# A nanobody against a Myxococcia 2Fe-2S domain

The binder covered a largely acidic surface of short helices and loops on a 2Fe-2S iron-sulfur cluster binding domain-containing protein from Myxococcia. Among the carboxylates lay asparagines, exposed backbone groups and a few hydrophobic side chains.

Target sequence: MATVRFLNTDDGEVEVEVPLGTSLLEAAQKAHAPEGSACGGVCACSTCHVHVKKGLNLLSEMEDEENDILDKAFDVEAVSRLGCQAKVEREGVLEVVITRESYETWYNEHPKERHARDERIKLTGSPRTRP

Starting nanobody: QVQLQESGGGSVQAGGSLTLSCAASGYDDDFPYMGWFRQAPGKENEGVAAISPKGRRTTYADSVKGRFTISRDNAKDTVYLRMNSLKPEDTAIYYCASGRSLRYLTTNADYWGQGTQVTVSS

Backbone model:
């Protein structure tokens, strides 16, 4: 099992435990973190783009196809990965930041949740689901 | 903060050999993809060799294949470039570099060392 901690969800830090072989996109789905996936996880788009602030060496190596998609993405950094391609291969703790593009893509894919978030911001000034 | 420090540069006669070292620090448990670039006088920077985090995969520029070998010792956080059969055309400043993938390190890097001079005389 590995711990995947998403640092910047609407509710702040959220973490989940996942078995080895789990992708960061799958981990986000388990955590209910807003990581988008416009291509459905087939490495055809950059909307699952995350920054891995800790634990890069716990993940599978980046293949050429992932690299080429990332070169076209927004906000690419040394710690960038496509969440659908980065699979946990070793136990430990990963700290993951969801990129702005990925966050917006998730809400575009989930219009009911987008509406609910917009209402929360309007009423409370915050996207948080928990007080 | 990532720091890369090259050593082992110097002068050598054509046909000779030289080994460069790069000490890497500032990486917690995340040992990166590493590579070497070089810039000859009046030329653009070019990727020479790169190696994956565990050393299982390597890439080389066509101009150095069969003559240069990249390796790493992760216990010492050190990457090496063994250069054999050196030619005057190999004269350049050699830079240690790190990046996110082998493909990326063919043309670019996320972090760079300060460089070490290699001079090959005829």
């Amino acid at each position: 099992m590995a711990t995947v901690r998403f640092l910047n969800t609407d509710d702040g830090e959220v973490e989940v435990e996942v078995p080895l072989g789990t992708s960061l996109l799958e981990a986000a789905q388990k955590a209910h973190a807003p990581e988008g996936s416009a291509c459905g996880g087939v490495c055809a788009c950059s909307t699952c783009h995350v920054h891995v602030k800790k634990g890069l060496n716990l993940l599978s190596e980046m293949e050429d196809e992932e690299n080429d998609i990332l070169d076209k993405a927004f906000d690419v950094e040394a710690v960038s990965r496509l969440g659908c391609q980065a699979k946990v291969e070793r136990e430990g703790v990963l700290e993951v930041v969801i990129t702005r593009e990925s966050y917006e893509t998730w809400y575009n894919e989930h219009p009911k949740e987008r509406h609910a978030r917009d209402e929360r911001i309007k009423l409370t000034g915050s996207p948080r689901t928990r007080p | 903060q990532v720091q890369l420090q090259e050593s082992g540069g110097g002068s050598v006669q054509a046909g000779g050999s030289l080994t460069l070292s790069c000490a890497a620090s500032g990486y917690d448990d995340d040992f990166p993809y590493m590579g070497w670039f070089r810039q000859a006088p009046g030329k653009e920077n070019e990727g020479v060799a790169a190696i994956s985090p565990k050393g299982r995969r390597t890439t080389y520029a066509d101009s150095v294949k069969g003559r240069f070998t990249i390796s790493r010792d992760n216990a010492k956080d050190t990457v090496y470039l063994r250069m054999n059969s050196l030619k005057p055309e190999d004269t350049a400043i050699y830079y240690c570099a790190s990046g996110r993938s082998l493909r990326y390190l063919t043309t670019n890097a996320d972090y760079w060392g300060q460089g070490t001079q290699v001079t090959v005389s005829s």

All structures and outcomes here were predicted, not measured, and real binding may differ. Residues are numbered sequentially along each chain, without an antibody numbering scheme. Each variant was compared with its parent, the best design at that point.

## CDR1 and the surface around target N57

The first variant carried D29G in CDR1, where the backbone of D29 had hydrogen-bonded to target N57. Weaker binding was computed for D29G, and it was dropped. The variant could not be placed reliably on the target. Glycine can make the same backbone bond, so that contact alone did not explain the loss.

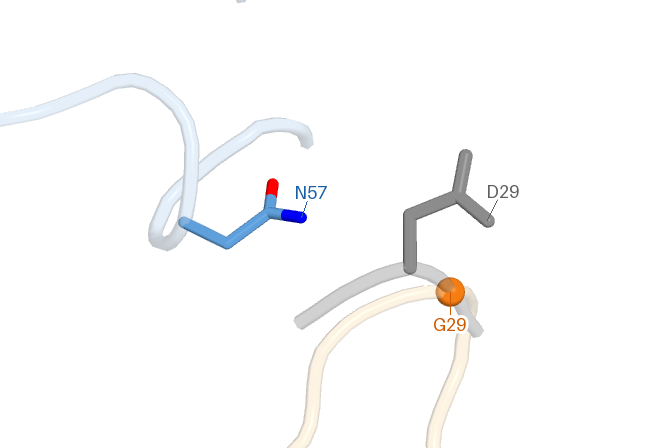
D29G is overlaid on the parent's pose near target N57, with the old side chain in gray, the new residue in orange and the target in blue. Here and below, any dashes link polar atoms that lie close in one sampled model; some don't hold up in repeat predictions, and the text doesn't count them.

The next variant paired D30G with R100N. Binder D30 had rested against target G55 and L56 and hydrogen-bonded to the backbone from G55 to N57. In CDR3, R100 had touched target M62 and V76, bonded to the E77 backbone and formed a salt bridge with D71. Swapped into the parent, the pair impaired predicted binding and was discarded. No dependable pose emerged. Asparagine lacks arginine's reach and charge, a plausible cost, although neither mutation was tested alone.

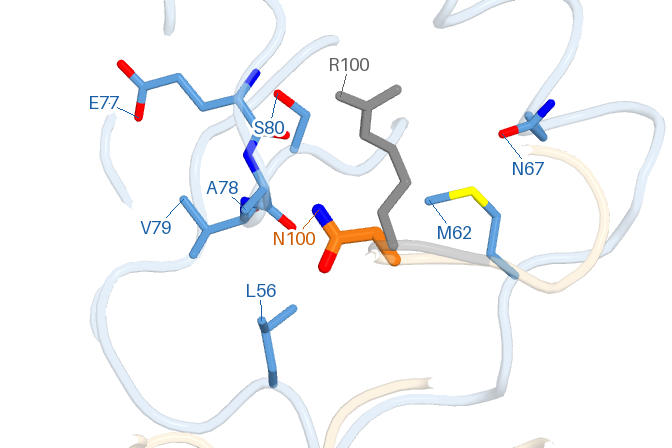
R100N is overlaid on the parent's pose among target L56, M62, N67 and E77 to S80.

P53L replaced a CDR2 proline that lay against target E61. Computationally, the binder carrying P53L bound less favorably than the parent, so proline stayed. The new contacts were uncertain, but leucine may have been the wrong shape for the available space.

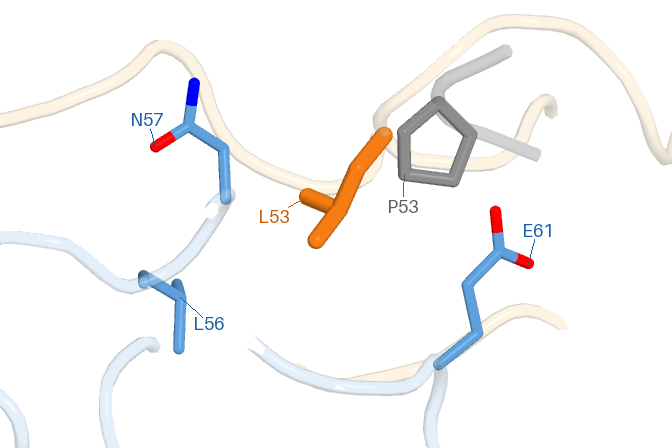
P53L is shown with target L56, N57 and E61.

## The central surface, from target E61 to A78

F31A, Y33I and S101G came together. Binder F31 had only grazed target N57, while Y33 had leaned on target E61 and bonded to the M62 backbone. Binder S101 had contacted target M62 and N67, hydrogen-bonding to the latter. Predicted binding went down, and the parent was kept. The model settled on no clear pose. Removing two hydrogen-bonding hydroxyls may have contributed, but the three effects could not be separated.

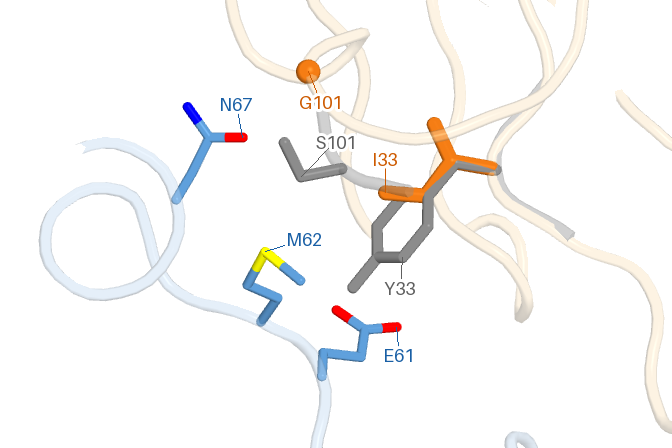
S101G and Y33I are overlaid on the parent's pose beside target E61, M62 and N67.

F31I and D110N changed the phenylalanine that grazed target N57 and a CDR3 aspartate resting on target A78. Against the target, the pair made for a better predicted binder, which became the parent. Binder I31 had no consistent contact, and N110 stayed on target A78. Elsewhere, binder R57 gained packing against target E61, while binder D30 lost its packing against target L56. Removing a negative charge near an acidic surface may have helped, though an effect of I31 on the shape of CDR1 was also possible.

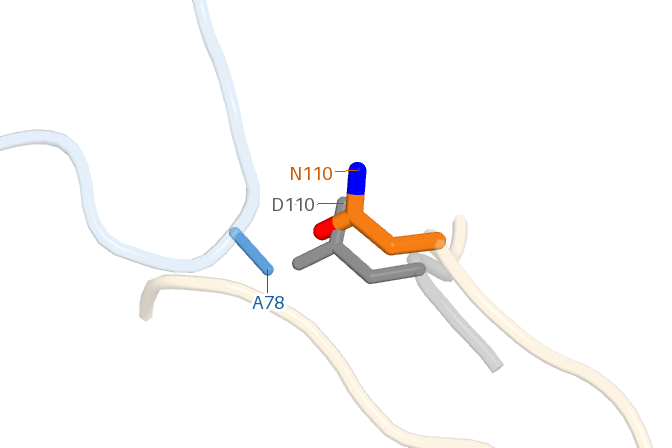
D110N is shown beside target A78.

D29S, R57L and S101D altered all three loops. Binder D29 now only brushed target K54, binder R57 formed salt bridges with target E61 and E63, and binder S101 still met target M62 and N67. Much weaker binding was computed for this variant, and it was rejected. Its pose was unresolved. Electrostatics offered a likely reason, since a positive charge had been removed beside two glutamates and a negative one added near the target's acidic helix.

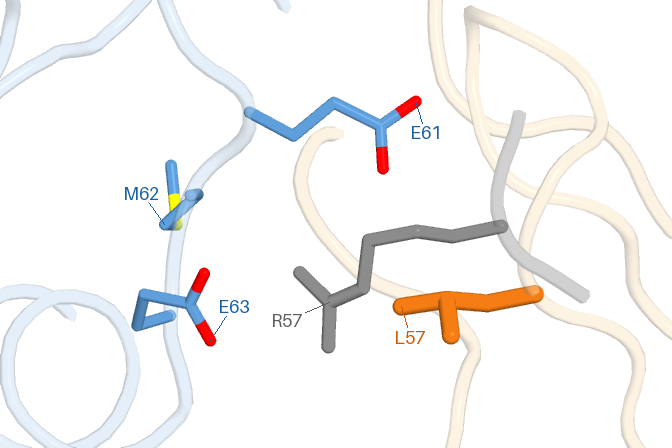
R57L is shown with target E61, M62 and E63.

## CDR2 and CDR3 on either side of target M62

P53V returned to the CDR2 proline, which had no persistent target contact in this parent. Swapped in, valine greatly boosted predicted binding and was carried forward. V53 packed against target L56 and N57. Binder Y33 gained a hydrogen bond to target E61 and binder K54 settled against target N57, although binder R57 lost its salt bridge to E61. Leucine had fared poorly here in the earlier parent, so the benefit probably came from valine's compact shape more than from hydrophobicity alone.

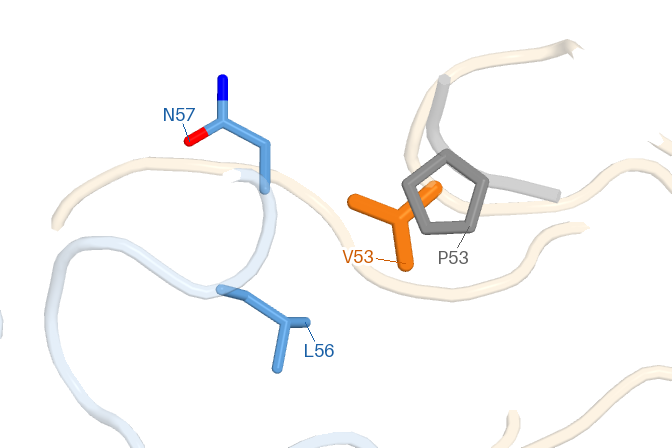
P53V is shown with target L56 and N57.

D28G, R100K and S101N followed. Binder D28 had only skimmed target K53, and S101 had kept its contacts with target M62 and N67. Binder R100 had lain across target M62, L70, V76 and A78, hydrogen-bonding to the side chain and backbone of N67 and pairing with D71. Computationally, this variant bound far less favorably than the parent and was set aside. It had no trustworthy pose. Lysine keeps the charge but lacks arginine's flat array of hydrogen-bond donors, and asparagine may have crowded the serine's place. Either could have mattered.

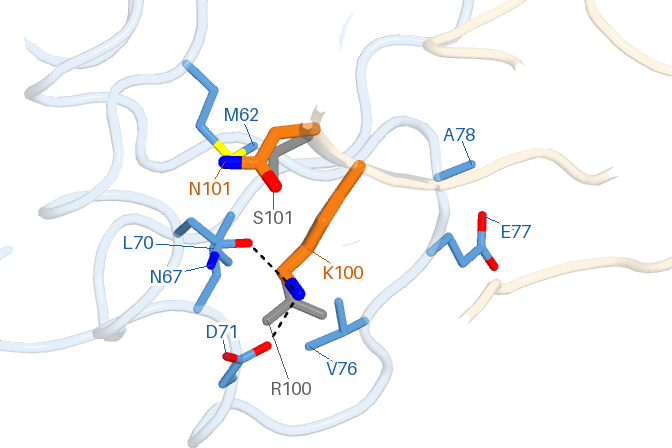
R100K and S101N are shown with target M62, N67, L70, D71 and V76 to A78.

D28T, G99S and Y104R changed three binder residues with only glancing contacts: D28 with target K53, G99 with target A78, and Y104 with target N67 and D71. Predicted binding went down sharply, and none was kept. The variant's placement was uncertain, and the light original contacts did not explain so large a loss. G99 or Y104 may have supported the conformation of CDR3.

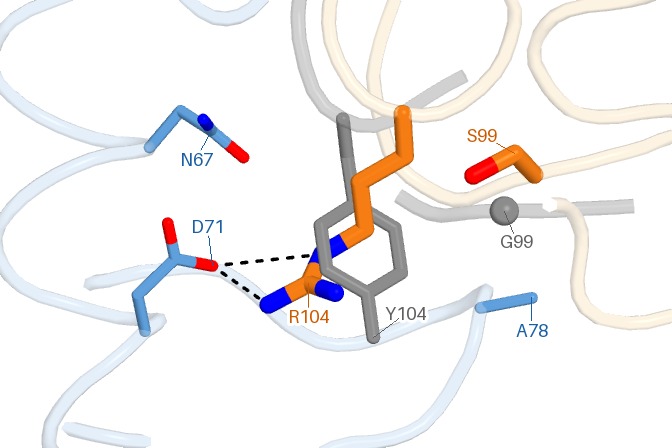
Y104R and G99S are shown with target N67, D71 and A78.

## CDR1 and CDR2 along target L56 to E61

K54I replaced a binder lysine that touched target N57, bonded to the L59 backbone and formed a salt bridge with E89, while lying near the like-charged R90. Against the target, K54I made for an essentially unchanged binder in the prediction, so the parent stood. I54 retained only the packing against N57. Relief from repulsion may have offset the lost polar bonds.

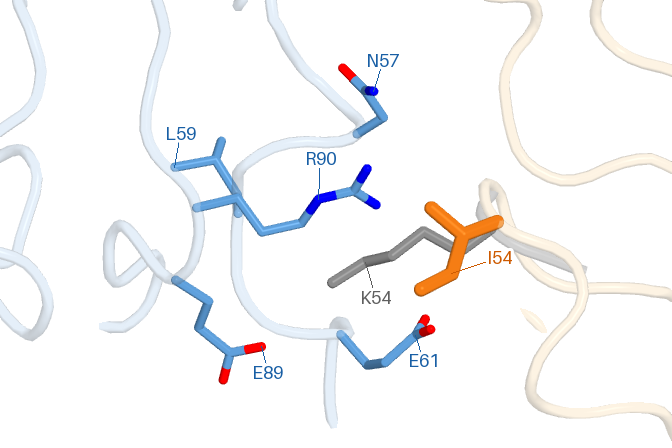
K54I is shown with target N57, L59, E61, E89 and R90.

S52E, V53I and Y104P were combined next. Binder S52 had hydrogen-bonded to target E61, V53 had sat against target L56 and N57, and Y104 had brushed target N67 and D71. Far weaker binding was computed for the combination, which was dropped. No reliable pose was found. Glutamate could have repelled E61, isoleucine could have overfilled valine's space, and proline could have distorted CDR3, but the variant did not distinguish among these.

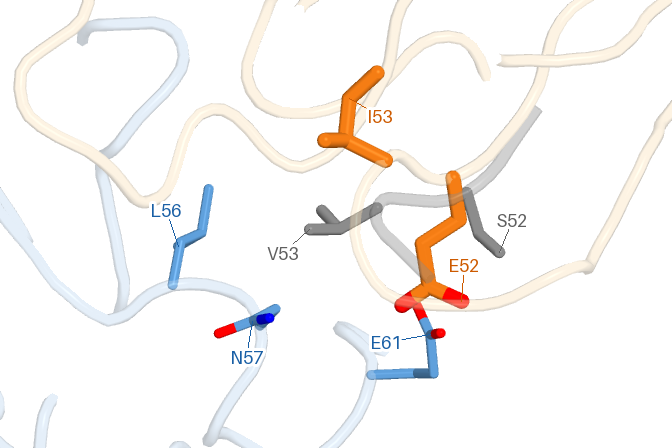
V53I and S52E are overlaid on the parent's pose with target L56, N57 and E61.

D29G and K54I were then tried together. Binder D29 now packed against target K54 and bonded to the G55 backbone, while the binder's own K54 still met target N57, L59 and E89. Swapped into the parent, the pair did not appreciably alter predicted binding and was not adopted. G29 merely grazed target K53, and I54 again rested on target N57. D29G had been costly in the starting design, so its effect apparently depended on the surrounding sequence.

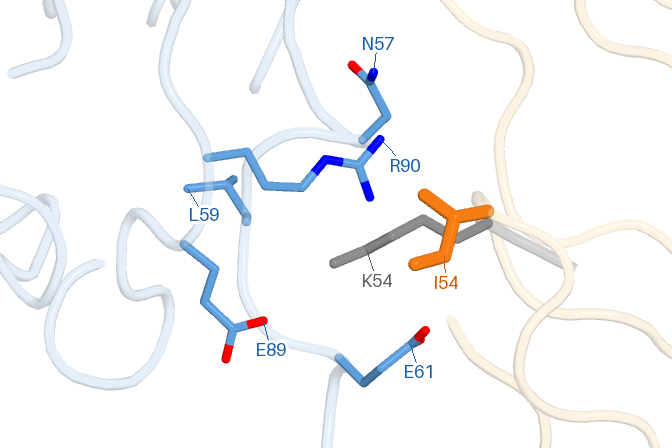
K54I is shown in this double mutant with target N57, L59, E61, E89 and R90.

Y33H changed only the CDR1 tyrosine that hydrogen-bonded to target E61 and the M62 backbone. Computationally, the binder carrying Y33H bound much less favorably than the parent, and tyrosine was retained. H33 made neither bond and scarcely reached E61, while binder R103 lost its packing against target D68. Histidine was probably too short to put a polar group where the tyrosine hydroxyl had been.

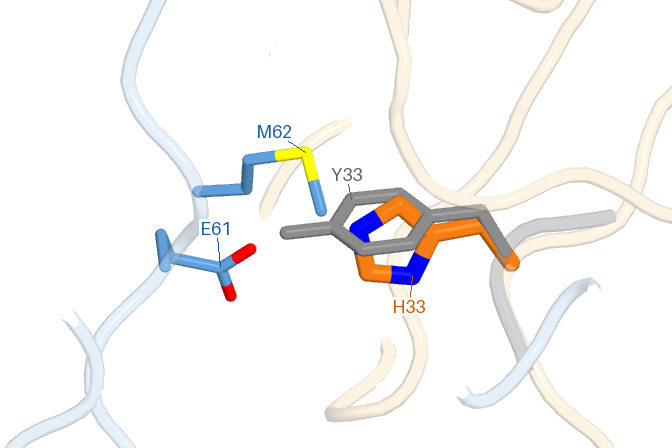
Y33H is shown with target E61 and M62.

D30G, K54I and R56S removed three charged side chains. Binder D30 had touched target N57 and bonded to the backbone of L56 and N57. Binder K54 had engaged target N57, L59 and E89 close to R90, and binder R56 had just reached target E89. Predicted binding went up, and this variant became the parent. G30 made no stable contact, I54 lay against target N57, and S56 formed a new hydrogen bond to target E61. Since K54I alone had been neutral, that bond or the reduced positive charge near target R90 may have helped, though a contribution from D30G could not be excluded.

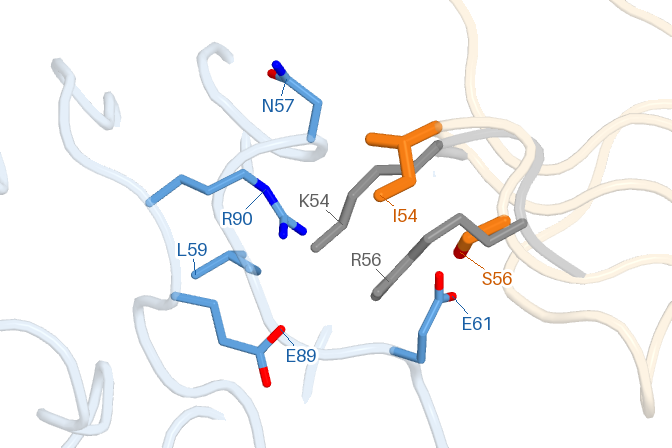
K54I and R56S are shown with target N57, L59, E61, E89 and R90.

## CDR3 around target D71 and A78

R100Y and N110P changed the arginine that spanned target M62, L70, V76 and A78 while bonding to N67 and D71, and the asparagine resting on target A78. Against the target, the pair made for a far worse predicted binder and was rejected. Y100 covered the same hydrophobic residues, but lost the bonds to N67 and exchanged the D71 salt bridge for a hydrogen bond. P110 had no lasting contact. Binder S101 lost its packing against target M62 and N67, and binder R103 gained a salt bridge to target D71 but no longer packed against D64. Hydrophobic coverage alone seemed insufficient at position 100, although proline may also have disturbed the loop.

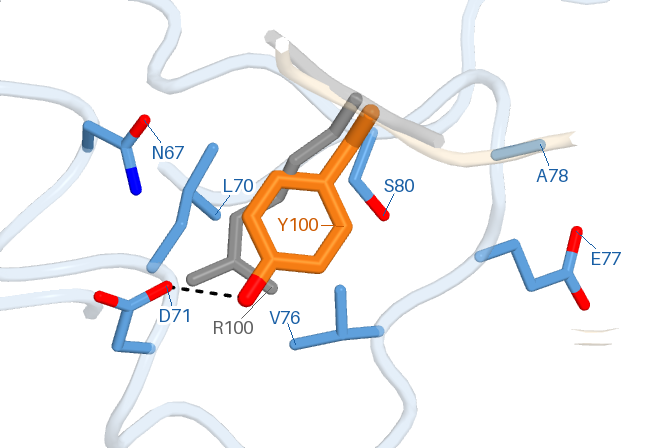
R100Y is shown with target N67, L70, D71, V76 to A78 and S80.

## The interface as a whole

The best design carried D30G, F31I, P53V, K54I, R56S and D110N. It was predicted to bind far better than the starting nanobody, with a confidently modelled interface.

Final sequence: QVQLQESGGGSVQAGGSLTLSCAASGYDDGIPYMGWFRQAPGKENEGVAAISVIGSRTTYADSVKGRFTISRDNAKDTVYLRMNSLKPEDTAIYYCASGRSLRYLTTNANYWGQGTQVTVSS

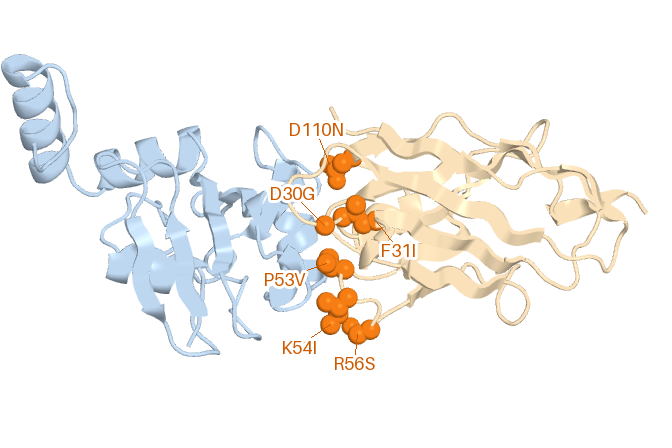
The final complex is shown with the target in pale blue, the binder in pale orange and the side chains that differ from the start as orange spheres.

The predictions favored a CDR3 that met the acidic helix with arginines. Binder R100 combined hydrophobic packing with bonds to target N67 and D71, and the small S101 bonded to N67 beside it. Every variant that replaced either lost ground, though always alongside other mutations. Binder R103 paired with target D64 and D68 but was never varied.

Around target E61, the favored design offered hydroxyls from binder Y33, S52 and S56, with R57 pairing with target E63. Single mutations gave the clearest support for the long reach of tyrosine at binder position 33 and for compact valine at 53, against target L56 and N57. Binder positions 30, 31, 54 and 110 accepted at least some change.

The predictions argued against shortening Y33 or putting a side chain larger than valine at 53. Less directly, they disfavored acidic residues at binder positions 52 and 101, and prolines at 104 and 110 in CDR3.